# Varying a minibinder against a DUF4166 domain-containing protein

The target was a DUF4166 domain-containing protein from Pseudomonadota.

Target sequence: MVDTHAARVTQESGSAPGPSEGELFKKILGAAWQGLHADIRRRFDKNPSPGKALHYSGRLSELRCSRFGRLLGHLTQPLIQGALIPYSDADFPVEIQVYAKPGDPAIYKQRIYRLHGRRPIQFTSFMRESERGEVLEYVGMGLGMKLVLSVENGSLHFRSDGYFWQLFGWRLPLPGLLTPGKTFLWHHNETPERFNIRIEIRHPLMGTTFTQVGVFEEVSAPA

Starting binder sequence: LPSTIDATVAEIVELDREAKREQRRRFFREFPRLYRRYFGGGEDDPLYQRLYRILNAFFDLFA

Every structure and binding outcome described here was predicted by computation, and none was measured.

## Mutant 1: D6G/I12L

In the starting binder, Asp6 of the N-terminal loop grazed the target's His55 and Pro222, while Ile12 in the first helix rested against target Gln97, Tyr99 and Gln110. Substituting both gave a predicted gain, making this mutant the incumbent, the design to beat.

Gly6 formed a backbone hydrogen bond to target His55, replacing those from neighbouring loop residues, and binder Ser3 gained a bond to target Glu95. Leu12 still covered target Gln97 and Tyr99. Glycine's flexibility may have let the loop settle better, though neither substitution was tested alone.

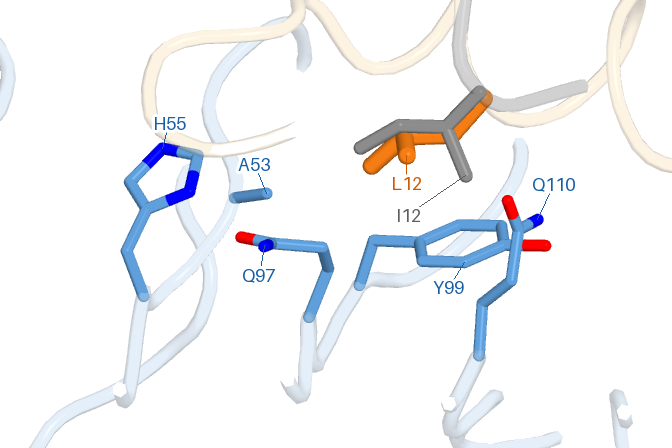
I12L, with the old side chain in gray, the new one in orange, and target residues including Gln97, Tyr99 and Gln110 in blue. Each close-up shows one of several predicted models, with close polar atoms joined by dashes; the discussion ignores those that don't recur across predictions.

## Mutant 2: R26Y

Arg26, in the binder's first helix, hydrogen-bonded to target Gln81 but lay near the like charge of target Arg119. With tyrosine there, predicted binding was essentially unchanged, and the incumbent stayed.

Tyr26 found no lasting contact. Relief from repulsion may have offset the lost bond.

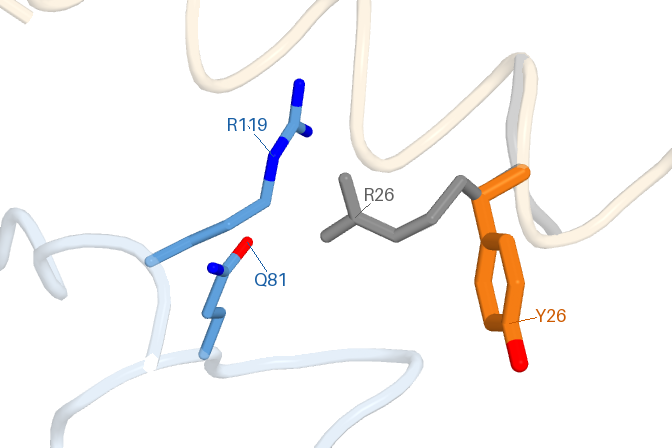
R26Y beside target Gln81 and Arg119.

## Mutant 3: L15F

Leu15, also in the first helix, used its backbone to hydrogen-bond with target Gln122. Phenylalanine was predicted to strengthen binding, and it was carried forward.

The ring lay against target Gln110 and Ile112, while the binder's loop traded several contacts. A broad, flat side chain probably covered this stretch of target strand better than leucine could.

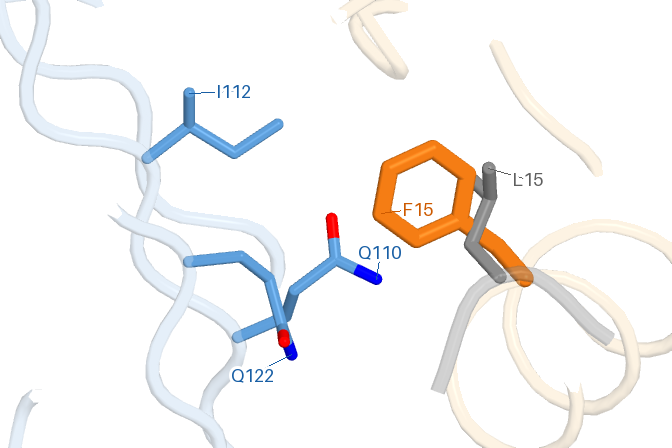
L15F with target Gln110, Ile112 and Gln122.

## Mutant 4: E30L/F58Y

Glu30 in the binder's first helix had no consistent partner, and Phe58 in the second helix touched target Met141 and Trp165. The modelled interaction got stronger, so both substitutions joined the incumbent.

Leu30 reached target Pro78. Tyr58 kept the old ring's contacts, added target Leu79 and Leu167, and hydrogen-bonded to Trp165 and the backbone of Met141. Tyrosine plausibly suited a greasy patch containing polar groups, but this pair alone could not show how the credit divided.

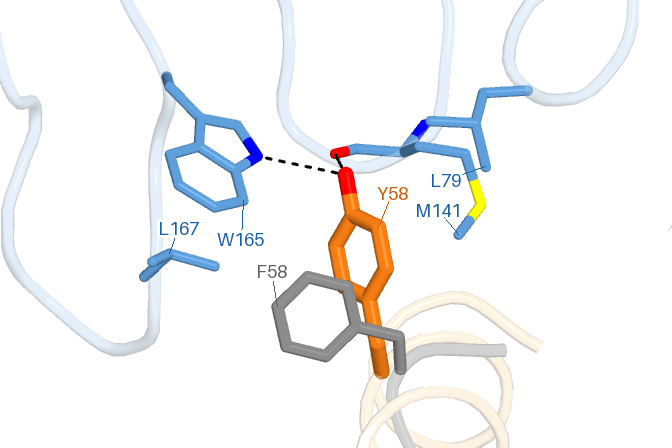
F58Y among target Leu79, Met141, Trp165 and Leu167.

## Mutant 5: S3D/F27I

The binder's loop residue Ser3 hydrogen-bonded to target Glu95, and Phe27 in the first helix spanned target Pro78 and Leu79. Predicted binding was weaker after the two substitutions, and neither was kept.

Asp3 put a negative charge beside target Glu95 in place of the bond, while Ile27 reached only Pro78. Repulsion, reduced packing or both could have been responsible.

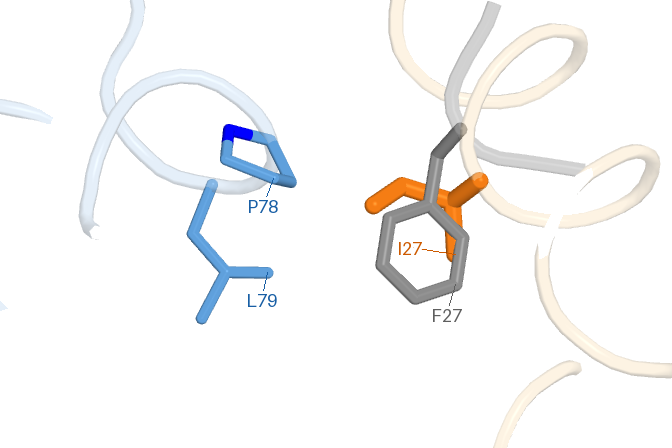
F27I next to target Pro78 and Leu79.

## Mutant 6: A19L/Y58E

Ala19 in the binder's first helix only brushed target Gln122, whereas Tyr58 was lodged among target Leu79, Met141, Trp165 and Leu167. The result was a large predicted loss, and the incumbent stood.

Leu19 made fuller contact with target Gln122. Glu58 still touched target Met141 and Leu167 but lost the tyrosine's other packing and its hydrogen bonds. Exchanging a ring for a charge in nonpolar surroundings was the likelier cause.

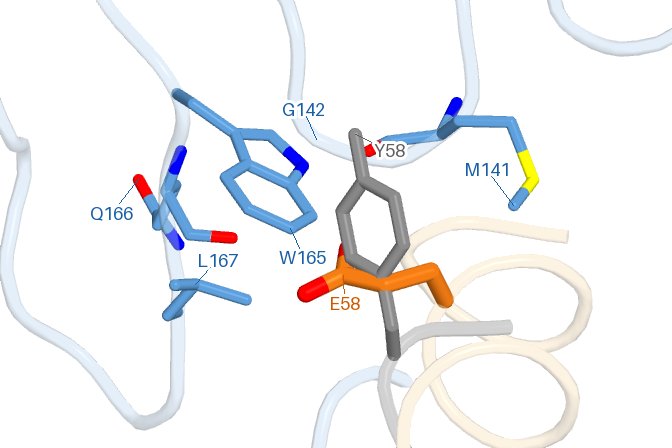
Y58E near target Met141, Trp165 and Leu167, with the old binder laid onto the new pose.

## Mutant 7: Q23M/F62V

From the binder's first helix, Gln23 hydrogen-bonded to the backbone of target Leu79. Phe62, in the second, leaned on target Met141, Gly142 and Leu167. The predicted effect of replacing them was strongly negative, and the mutant was dropped.

The binder could no longer be placed reliably, so there were no new contacts to explain the result. Methionine lacks glutamine's hydrogen-bonding amide and valine is much smaller than phenylalanine, either of which might have mattered.

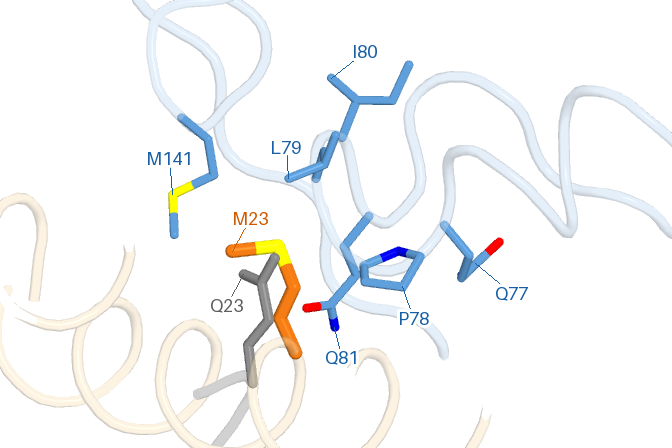
Q23M with target Pro78, Leu79, Ile80 and Gln81.

## Mutant 8: I5Y/V13L

Ile5 in the binder's loop sat against target Glu95 and Val219, and Val13 in the first helix against target Tyr99 and Lys101. Enlarging both was predicted to weaken binding, so the incumbent remained.

Tyr5 packed and hydrogen-bonded along target Tyr56 and Ser57 but left Val219, and Leu13 lost target Tyr99. Binder Ala7 and Val9 also let go of target His55 and Ala53, respectively. The extra bulk may have bought new contacts at the expense of the surrounding fit.

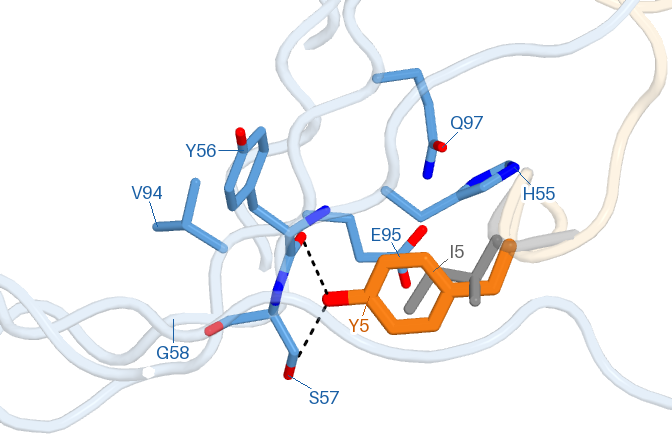
I5Y alongside target Tyr56, Ser57, Glu95 and Gln97.

## Mutant 9: A7L

The backbone of Ala7, in the binder's loop, hydrogen-bonded to target His55. Leucine had a roughly neutral predicted effect and was not adopted.

Leu7 merely skimmed target Ala53 and His55. New packing by binder Thr4 and Ile5 may have made up for the missing bond.

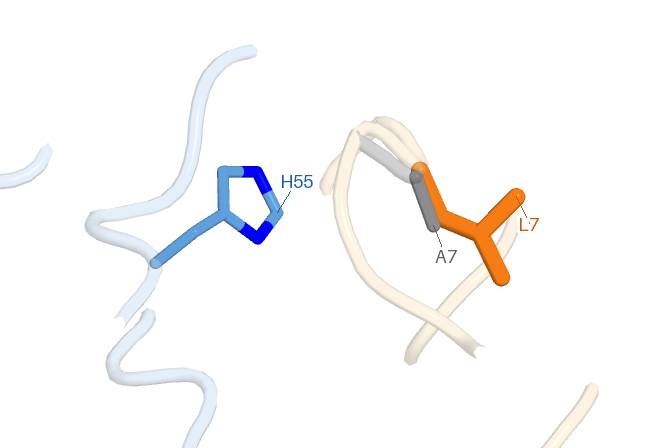
A7L beside target His55.

## Mutant 10: Y58G

This substitution removed the binder side chain that touched target Leu79, Met141, Trp165 and Leu167. Predicted binding became far weaker, and the incumbent kept its tyrosine.

Gly58 had only a glancing contact with target Met141. Binder Phe62 picked up target Trp165, but apparently could not fill the gap. As the sole substitution, Y58G marked this position as a likely anchor.

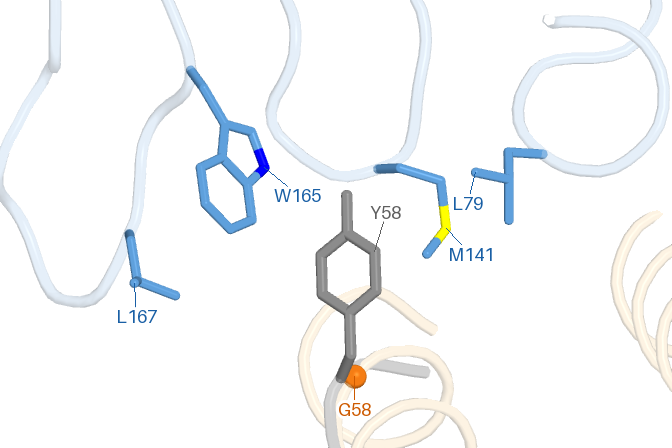
Y58G with target Leu79, Met141, Trp165 and Leu167.

## Mutant 11: G6L/L12N

Gly6 linked the binder's loop to target His55 through a backbone hydrogen bond, and Leu12 covered target Gln97 and Tyr99. With both replaced, the modelled interaction got much weaker, and the pair was discarded.

Asn12 kept those packing partners and bonded to target Gln110, but the binder shifted. Leu6 lost the link to target His55, and the loop also gave up bonds to target Glu95 and Arg114. The loop may have needed glycine's freedom, or position 12 a nonpolar side chain.

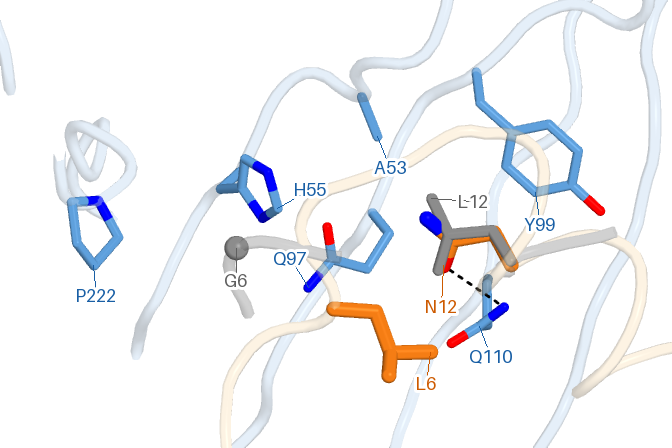
G6L/L12N near target His55, Gln97, Tyr99 and Gln110.

## Mutant 12: F27D

The ring of binder Phe27 lay across target Pro78 and Leu79. Aspartate brought a predicted loss, leaving the incumbent in place.

Asp27 touched only target Pro78. Nonpolar isoleucine had also failed to reach Leu79, which suggested that size and shape mattered here, whatever the charge added.

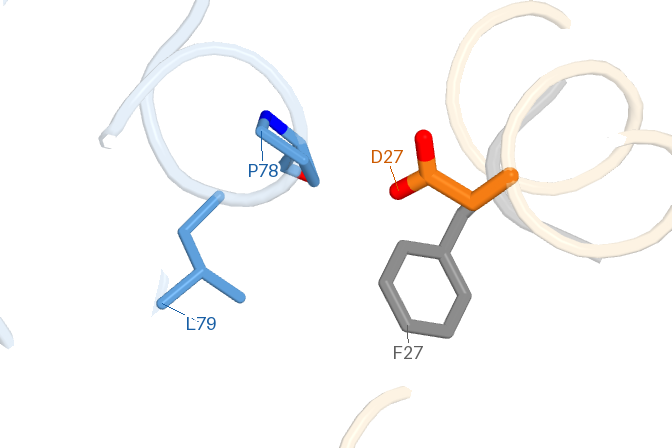
F27D beside target Pro78 and Leu79.

## Mutant 13: Y58F

Binder Tyr58 combined its packing with hydrogen bonds to target Trp165 and the Met141 backbone. Returning to phenylalanine removed just the hydroxyl. The predicted effect was negative, and tyrosine stayed.

Phe58 retained only its packing against target Trp165. This isolated the hydroxyl's contribution, which probably came both from hydrogen bonding and from holding the ring against its other neighbours.

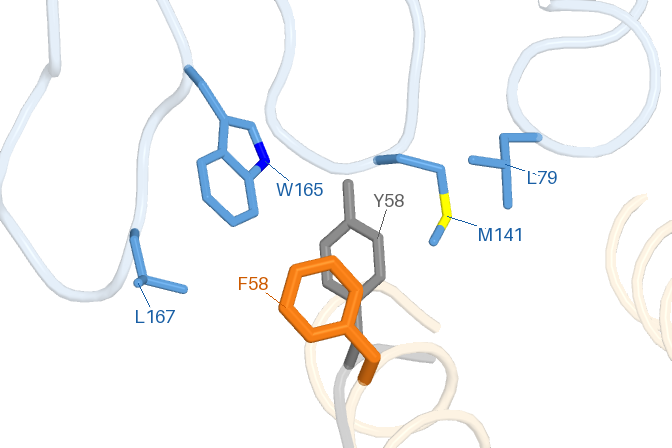
Y58F among target Leu79, Met141, Trp165 and Leu167.

## Mutant 14: V9I/Y58A

Val9, early in the binder's first helix, nestled against target Gly51, Lys52, Ala53 and Tyr99, while Tyr58 occupied the patch around target Met141 and Trp165. Together the substitutions were predicted to weaken binding greatly, and neither was carried forward.

Ile9 kept all of those neighbours except target Ala53, but Ala58 scarcely reached target Met141. Given the Y58G result, the missing ring probably accounted for most of the predicted loss.

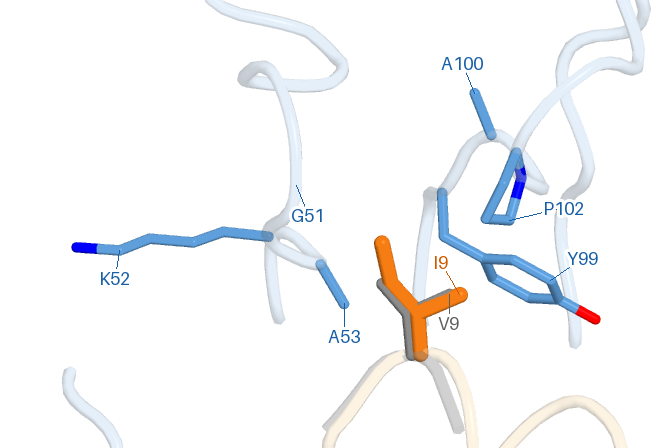
V9I with target Gly51, Lys52, Ala53 and Tyr99.

## Mutant 15: A19S/Q23Y

These binder positions lay a helical turn apart, with Ala19 just touching target Gln122 and Gln23 bonded to the backbone of target Leu79. A large predicted loss followed, and the incumbent held.

No trustworthy arrangement of the complex emerged, so contacts offered no explanation. Both mutants that replaced Gln23 ended this way, hinting that its amide helped position the helix, although each carried a second substitution.

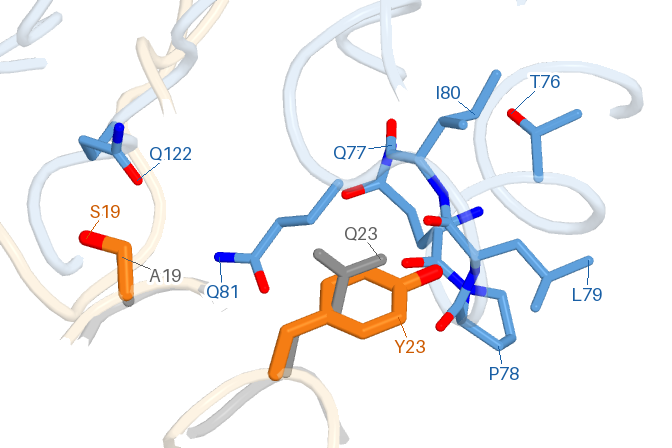
A19S/Q23Y near target Pro78, Leu79 and Gln122, with the mutant laid onto the incumbent's pose.

## Mutant 16: L1D/D16H

Leu1, at the binder's tip, touched target Pro120 and made a backbone hydrogen bond to target Arg114. Asp16 in the first helix bonded to target Tyr99, Gln110, Gln122 and Thr124. Predicted binding hardly moved, so the incumbent was retained.

Asp1 preserved the backbone bond, while His16 exchanged the polar network for packing against target Tyr108 and Thr124. That network may have been worth less than it looked, since a charged group must shed water to form such bonds. The two substitutions could also have offset each other.

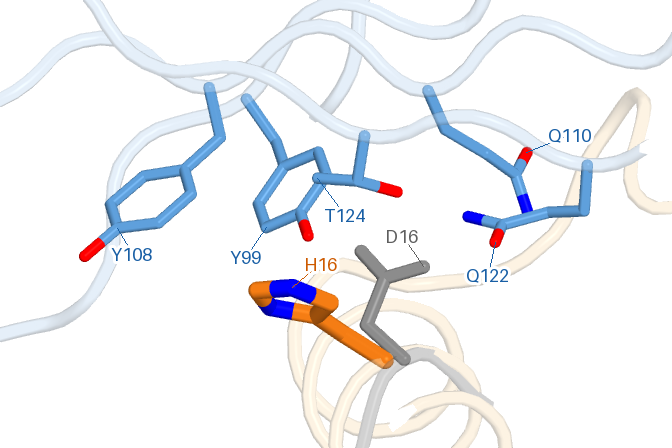
D16H among target Tyr99, Tyr108, Gln110, Gln122 and Thr124.

## Mutant 17: F27V/F62V

Binder Phe27 covered target Pro78 and Leu79, and binder Phe62 met target Met141, Gly142 and Leu167. Shrinking both to valine made the modelled interaction weaker, and the rings were kept.

Val27 held only target Pro78, and Val62 only target Met141. Binder Leu30 and Phe59 also lost packing, so the rings may have supported a wider hydrophobic cluster. F62V still allowed a defined complex here, casting more suspicion on Q23M in mutant 7.

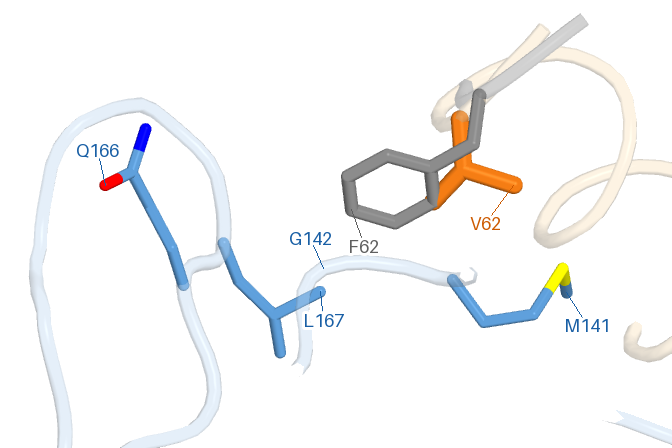
F62V near target Met141, Gly142 and Leu167.

## Mutant 18: P2R

Pro2 in the binder's loop made only faint contact with target Ile112 and Arg114. Arginine produced no clear predicted gain or loss and was set aside.

Arg2 formed a backbone hydrogen bond to target Arg114. Elsewhere, binder Phe15 gained target Ile112 while binder Leu30 lost target Pro78, small shifts that may have cancelled.

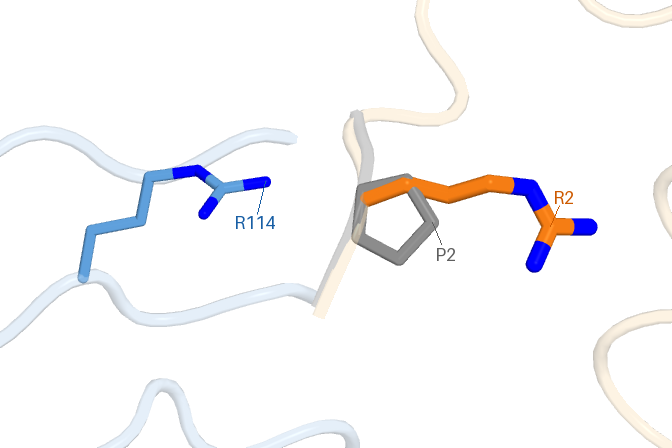
P2R beside target Arg114.

## The final design and what the target favored

The best design overall was mutant 4, carrying D6G/I12L/L15F/E30L/F58Y relative to the start. Its predicted binding was far stronger than the starting binder's, and its interface was modelled with confidence.

Final binder sequence: LPSTIGATVAELVEFDREAKREQRRRFFRLFPRLYRRYFGGGEDDPLYQRLYRILNAYFDLFA

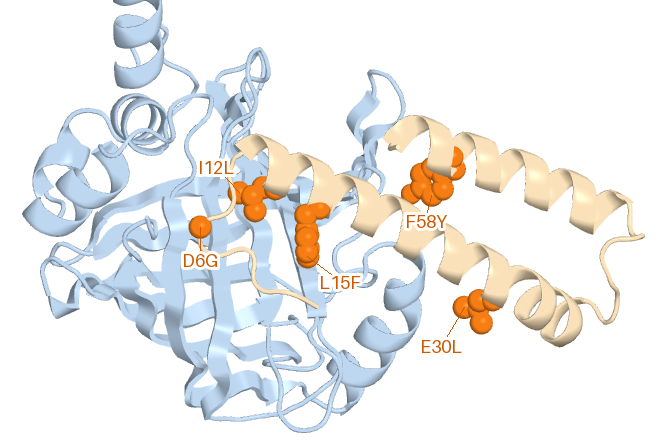
The whole final complex, with the target in pale blue, the binder in pale orange and the side chains that differ from the start as orange spheres.

Most clearly, the predictions favored tyrosine at binder position 58, with its ring among target Leu79, Met141, Trp165 and Leu167 and its hydroxyl available for hydrogen bonds. Phenylalanine fell short, and mutants carrying glycine, alanine or glutamate fell far short. Nearby, they favored a large ring at binder position 27 to span target Pro78 and Leu79. Binder Gln23 and Phe62 also looked worth keeping, though that evidence came only from paired substitutions, and Leu30's own contribution was unresolved.

Along the target's strands, the predictions favored phenylalanine over leucine at binder position 15, and a flexible Gly6 together with a nonpolar Leu12. Binder positions 1, 2, 7, 16 and 26 tolerated the substitutions tried. The choices to avoid, as far as these predictions went, were smaller side chains in place of the interface rings, a charge in the hydrophobic patch and, less certainly, an acid beside target Glu95 or extra bulk at binder positions 5 and 6.